Engineer: The target is a SpoVT-AbrB domain-containing protein from Hyphomicrobiales.

Target sequence: MKTGRPPSWNPVAALGHDVWTDVVPLASKGRIVVPVSVRSRLPWLANQEGGLLGIVETGRFAELLPWEPHGRQAMDAVRRAIDTADATERGELALAAMDRYLRLTSDGAGRTLLPGALVSHLDAEASSCVRVVMRDARLWLWSERQWQAERARRVAWLAEREALP

Starting minibinder: SKNKAGYYLFLFHLKRYIDYSPSEREAVAKELRDMFEKSVPKFPHYEEVKKLFEEILDGKFKSGKSLLKAFEKIEKLLLS

The two are predicted to dock like this:
């Protein structure tokens, strides 16, 4: 006889999202290994053609996307921006785009080379690690320090709501 | 004449961010506001676009459908 109780609540399933996160070590030359638990959920990581687009964010994280089509879309947006900018701004805009839209390499075992600009942005040499975050087929790399600060805020926020009548 | 360069970059990033979690959007909110202020000069629909943009950042739109509708309205107003 099946119990009358509904299936156990799974926090990931109950939120309607597939969420995973963990810390990975930063190896020499800026290498990380994206864990198999992430690679099994993100089939686009197995497609090595064109590599990855890394988009550096003002917060201490970056989003990783398949180069095709997202790298092309980013370059199209940059090209349109440069083409319509004042001539005096075009060089600065191009340099800023080089700092924000990074091309990364990754292999079938998840070995991913982070450019020095990205390692610096994530403060990853100091921590010797990178926070890998996956949600609903999207992938981010975070500074572990920044991730822990945001986690603390979320925990405090929830504790306040649980204390309400 | 208007410099549309910033509209294309702002819209590209805003479209990405509607799929972020609220805490991810909060982490970059200053950048998005700065990008908006530098890149979206005043025009007849400026206040309506600004209001919708701020509401997206403030988490007013609770579903992906309502977020997408808000984005599409901003896009239409900026590019019309």
């Amino acid at each position: 006889m099946k119990t009358g109780r509904p299936p156990s609540w799974n926090p990931v399933a109950a939120l309607g999202h597939d969420v995973w996160t963990d810390v990975v070590p930063l190896a020499s030359k800026g290498r990380i290994v994206v864990p198999v638990s992430v690679r099994s959920r993100l089939p686009w990581l197995a497609n090595q053609e064109g590599g990855l687009l890394g988009i550096v964010e003002t917060g201490r994280f970056a989003e990783l996307l398949p180069w095709e089509p997202h790298g092309r879309q980013a370059m199209d947006a940059v090209r349109r921006a440069i083409d319509t900018a004042d001539a005096t701004e075009r060089g600065e805009l191009a340099l800023a785009a080089m700092d924000r839209y990074l091309r990364l390499t990754s292999d079938g075992a998840g070995r991913t080379l982070l450019p020095g600009a990205l390692v610096s942005h994530l403060d990853a040499e100091a921590s010797s690690c990178v926070r890998v975050v996956m949600r609903d087929a999207r992938l981010w790399l975070w500074s572990e320090r920044q991730w822990q600060a945001e986690r603390a805020r979320r925990v405090a926020w929830l504790a306040e709501r649980e204390a309400l009548p | 004449s208007k410099n549309k360069a910033g509209y294309y970059l702002f819209l590209f990033h805003l479209k990405r961010y509607i799929d972020y979690s609220p805490s991810e959007r909060e982490a970059v909110a200053k950048e998005l506001r700065d990008m908006f202020e530098k890149s979206v000069p005043k025009f007849p629909h400026y206040e309506e676009v600004k209001k919708l943009f701020e509401e997206i950042l403030d988490g007013k739109f609770k579903s992906g459908k309502s977020l997408l509708k808000a984005f599409e309205k901003i896009e239409k107003l900026l590019l019309s």

Analyst: All structures and binding outcomes here are computed, not measured.

Engineer: How would binding shift if the binder took on serine in place of Arg16 and arginine in place of Ser23?

Analyst: It would likely weaken, so the starting design remains the reference. The variant has no reliable pose. Arg16, in the binder's first helix, forms salt bridges with the target's Glu57 and Glu63, which serine cannot replace. Ser23 only grazes the target, though its substitution may also matter.

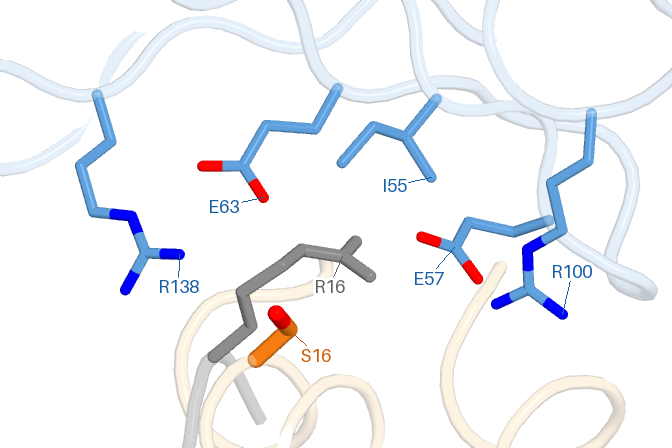
Serine in place of Arg16, overlaid on the earlier pose near target Glu57 and Glu63, with the old side chain gray, the new one orange and target residues blue. Throughout, dashed lines are the polar contacts of just the one model drawn; the description keeps to bonds found in a majority of the models.

Engineer: Verdict on histidine in place of Leu9 and aspartate in place of Ser23?

Analyst: Detrimental, by prediction, and the pose is uncertain. Leu9 rests against the target's Ala77, Val78 and Ala81, a nonpolar patch that plausibly suits histidine less well. The aspartate's share is unknown.

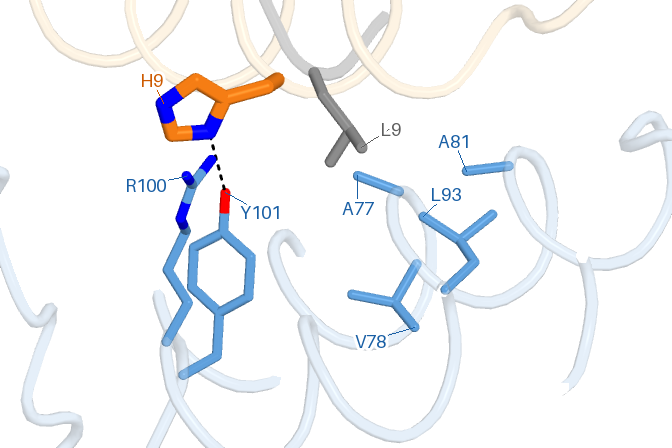
Histidine in place of Leu9, near target Ala77, Val78 and Ala81.

Engineer: Tell me if phenylalanine in place of Arg16 and proline in place of Glu31 compromise binding.

Analyst: Yes, predicted binding is compromised, with no dependable placement. Phenylalanine offers bulk without the charge for Arg16's salt bridges, and proline may distort the binder's second helix.

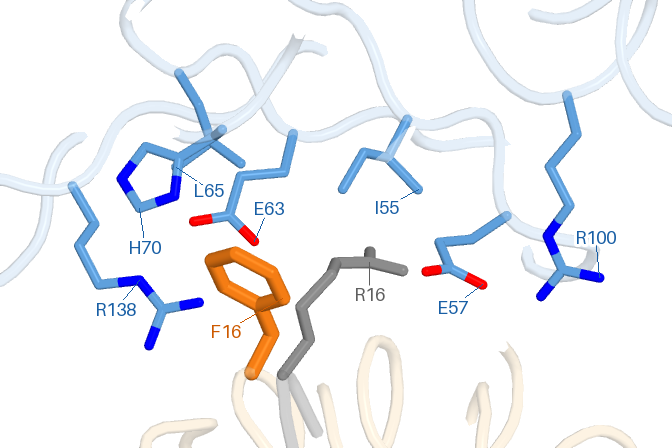
Phenylalanine in place of Arg16, near target Ile55, Glu57 and Glu63.

Engineer: What would alanine in place of Tyr8 and glutamate in place of Val28 do?

Analyst: Binding would likely weaken. In the reference, Tyr8 lies against the target's Arg80, and Val28 against its Phe61. The variant's pose is too uncertain to show which change matters.

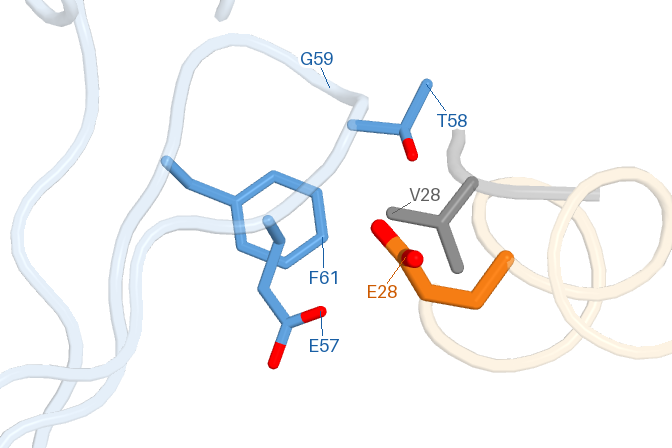
Glutamate in place of Val28, near target Glu57, Thr58 and Phe61.

Engineer: Verdict on proline in place of Asp19 and serine in place of Glu24?

Analyst: Predicted to be detrimental, without a clear binding arrangement. Asp19 and Glu24 pair with the target's Arg138 and Arg135, respectively. Serine may be too short to reach the target's Trp140 as Glu24 does, and proline could strain the end of the first helix.

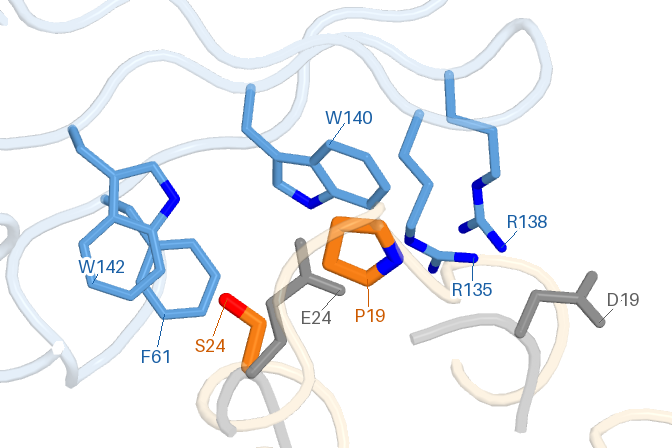
Serine in place of Glu24 and proline in place of Asp19, overlaid on the earlier pose near target Arg135, Arg138 and Trp140.

Engineer: Do arginine in place of Glu26 and leucine in place of Ala27 compromise binding?

Analyst: They don't; predicted binding strengthens greatly, making this the reference. Glu26 had no lasting contact, whereas arginine forms a salt bridge with the target's Glu150, despite its Arg153 nearby. Ala27 touched only the target's Phe61; leucine also reaches Gly59, Trp142, Gln146 and Glu150, and its backbone hydrogen-bonds to Thr58. Charge pairing and fuller packing may both contribute.

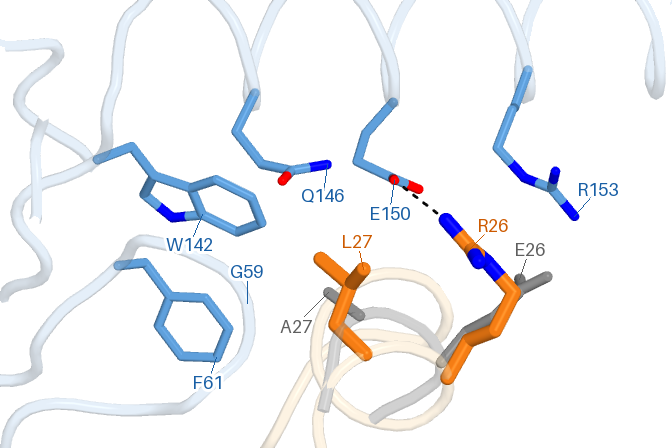
Leucine in place of Ala27 and arginine in place of Glu26, near target Phe61, Trp142 and Glu150.

Engineer: How would binding shift with isoleucine in place of Ala5 and arginine in place of Glu24?

Analyst: It would likely weaken sharply, and no trustworthy pose emerges. Arginine puts a positive charge where Glu24 paired with the target's Arg135, suggesting repulsion. Isoleucine also adds bulk where Ala5 meets the target's Arg80.

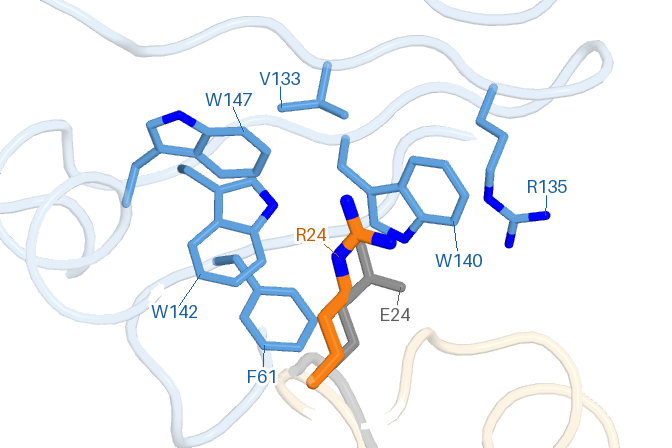
Arginine in place of Glu24, near target Arg135, Trp140 and Trp142.

Engineer: Verdict on glycine in place of Ala5 and tyrosine in place of Gly6?

Analyst: Beneficial in the prediction, so both carry forward. The new residues only brush the target helix around Ala81 and Thr84, hardly explaining the gain. The binder's Leu9 picks up contacts with the target's Val78 and Ala81, so the first helix may sit better.

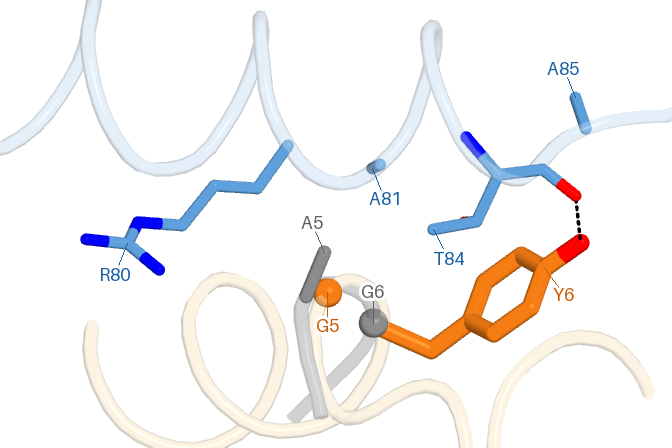
Glycine in place of Ala5 and tyrosine in place of Gly6, near target Ala81 and Thr84.

Engineer: Tell me if proline in place of Gly5 and asparagine in place of Arg26 compromise binding.

Analyst: Yes, modelled binding suffers. Proline gains packing against the target's Ala81 and Ala85, but asparagine loses Arg26's salt bridge to target Glu150. That is a plausible cause, although the binder's Tyr17 also loses its hydrogen bond to target Glu57.

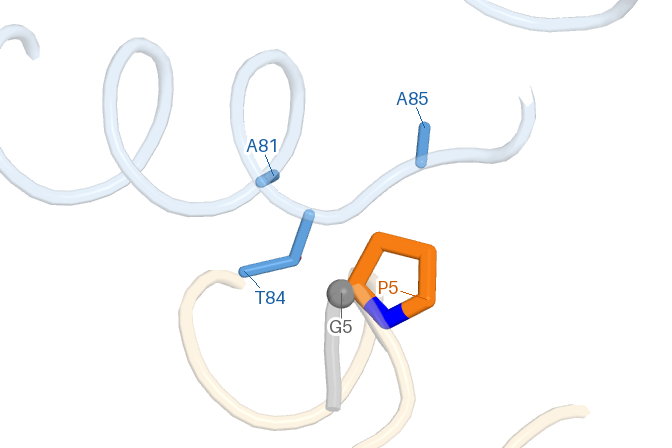
Proline in place of Gly5, near target Ala81 and Ala85, with the old binder overlaid on the new pose.

Engineer: What would glutamine in place of Phe12 and alanine in place of Tyr20 do?

Analyst: Binding would likely be far weaker, and the pose is unresolved. Phe12 sits against the target's Ile55, Gln73 and Ala74. Tyr20, in the loop between the first two helices, contacts the target's Phe61 and Trp140 and hydrogen-bonds to its Glu63. Losing both rings probably strips away substantial packing.

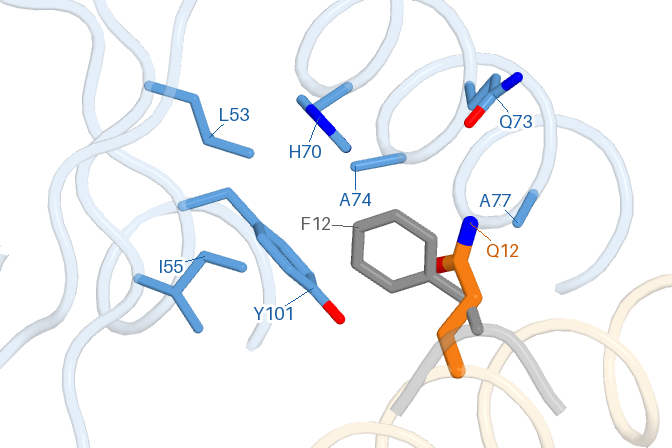
Glutamine in place of Phe12, near target Ile55, Gln73 and Ala74.

Engineer: Verdict on alanine in place of Glu24 and tyrosine in place of Val28?

Analyst: Highly detrimental, as modelled. Alanine gives up Glu24's salt bridge to the target's Arg135 and its packing against Phe61 and Trp142. Tyrosine hydrogen-bonds to the target's Glu63 and Trp140 but loses Val28's contact with Phe61. The new bonds apparently cannot compensate.

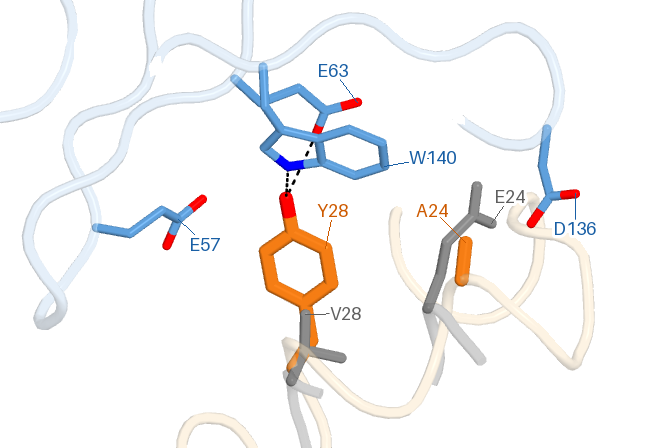
Tyrosine in place of Val28 and alanine in place of Glu24, near target Glu63 and Trp140, with the old binder overlaid on the new pose.

Engineer: Do threonine in place of Leu9 and phenylalanine in place of His13 compromise binding?

Analyst: Yes, severely in the prediction, leaving no credible pose. Threonine is shorter and more polar than leucine, probably a poor match for the target's nonpolar patch around Val78. Phenylalanine cannot reproduce His13's hydrogen bond to target Tyr101.

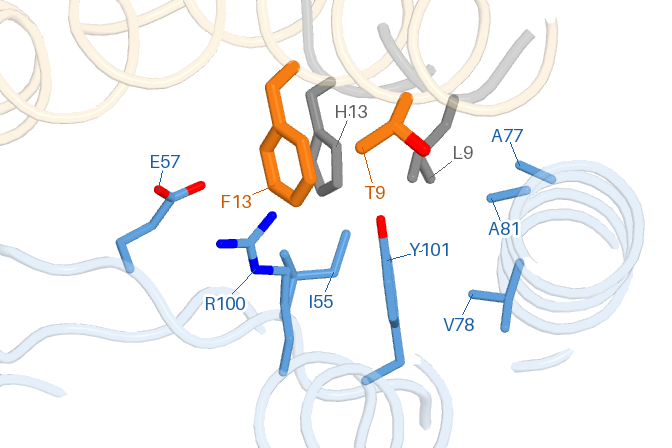
Phenylalanine in place of His13 and threonine in place of Leu9, near target Val78 and Tyr101.

Engineer: How would binding shift with glutamate in place of Tyr8 and glutamine in place of Glu24?

Analyst: It would probably strengthen, and this becomes the reference. Tyr8 merely leaned on the target's Arg80; glutamate forms a salt bridge with it. Glutamine gives up the salt bridge to target Arg135 but contacts Phe61, Trp140 and Trp142, suggesting that reach matters more than negative charge at position 24.

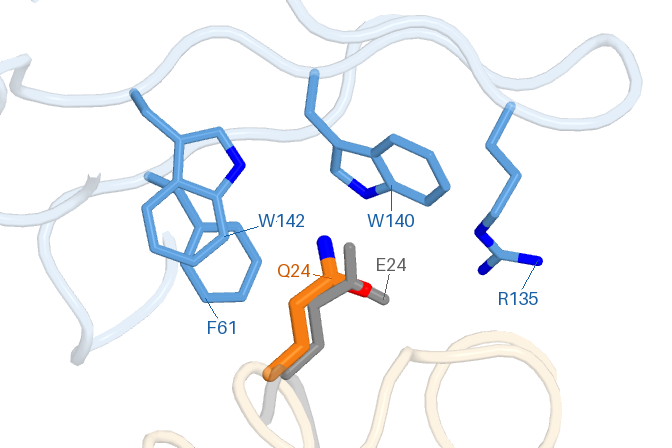
Glutamine in place of Glu24, near target Phe61, Arg135, Trp140 and Trp142.

Engineer: Verdict on glycine in place of Asp19, serine in place of Glu31 and tyrosine in place of Phe71?

Analyst: Predicted to be beneficial, so all three are kept. Glycine loses the salt bridge to target Arg138 but retains a backbone hydrogen bond to Arg135. Serine still touches target Thr58 and sheds both a salt bridge to Arg100 and a like-charge encounter with Glu57; that relief may help. Position 71 has no stable target contact either way, and no single substitution can be credited.

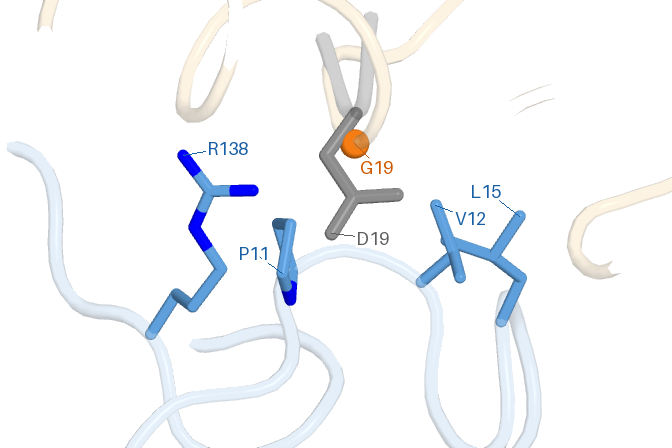
Glycine in place of Asp19, near target Pro11, Val12 and Arg138.

Engineer: Tell me if aspartate in place of Tyr6 and glutamate in place of Val28 compromise binding.

Analyst: No, predicted binding is about the same, and the reference stands. Aspartate loses Tyr6's hydrogen bond to the backbone of target Ala81. Glutamate keeps Val28's packing and adds hydrogen bonds to the target's Thr58 and Gly59, but lies near its similarly charged Glu57. These effects may cancel.

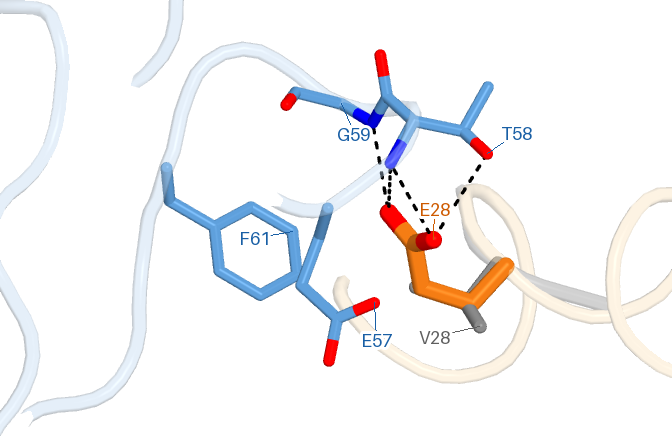
Glutamate in place of Val28, near target Glu57, Thr58, Gly59 and Phe61.

Engineer: What would glycine in place of Gln24 and valine in place of Leu27 do?

Analyst: Binding would likely weaken greatly. Glycine forfeits Gln24's aromatic contacts and its hydrogen bond to target Arg135. Valine touches the target's Phe61 and Trp140 but misses Gly59, Trp142 and Glu150, which leucine reached. Shortening both probably leaves this surface underfilled.

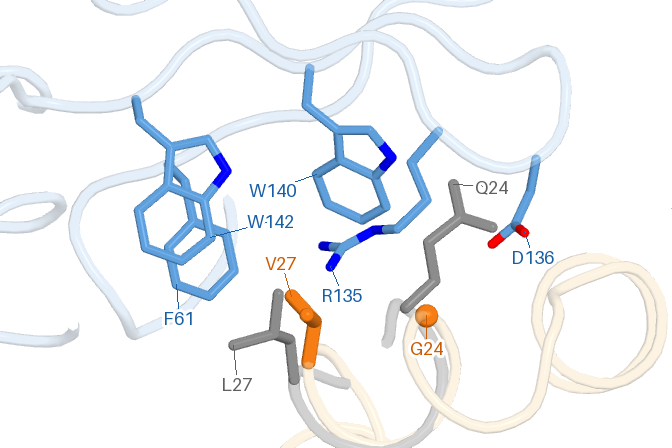
Valine in place of Leu27 and glycine in place of Gln24, near target Phe61, Trp140 and Trp142, with the old binder overlaid on the new pose.

Engineer: Which design is best overall?

Analyst: The variant that introduced Gly19, Ser31 and Tyr71, which inherits Gly5, Tyr6, Glu8, Gln24, Arg26 and Leu27. It is predicted to bind far better than the start, with a confidently modelled interface.

Final sequence: SKNKGYYELFLFHLKRYIGYSPSQRRLVAKSLRDMFEKSVPKFPHYEEVKKLFEEILDGKFKSGKSLLKAYEKIEKLLLS

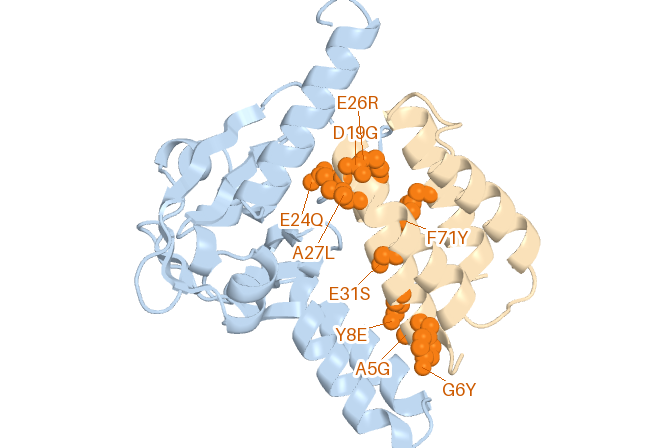
The final complex, with the target pale blue, the binder pale orange and side chains that differ from the start as orange spheres.

Engineer: What does this target want from a binder?

Analyst: Along the binder's first helix, the predictions favor hydrophobic Leu9 and Phe12, a hydrogen-bonding His13, and complementary charges: Glu8 for target Arg80, and Arg16 for target Glu57 and Glu63. They then favor binder Tyr20, Gln24 and Leu27 covering the target's aromatic surface of Phe61, Trp140 and Trp142, with binder Arg26 facing target Glu150.

They disfavor polar residues at binder positions 9 and 12, losing either arginine, a short or positive side chain at 24, shrinking 20 or 27, and proline at 5, 19 or 31. Substitutions always came in combination, so each preference is an inference.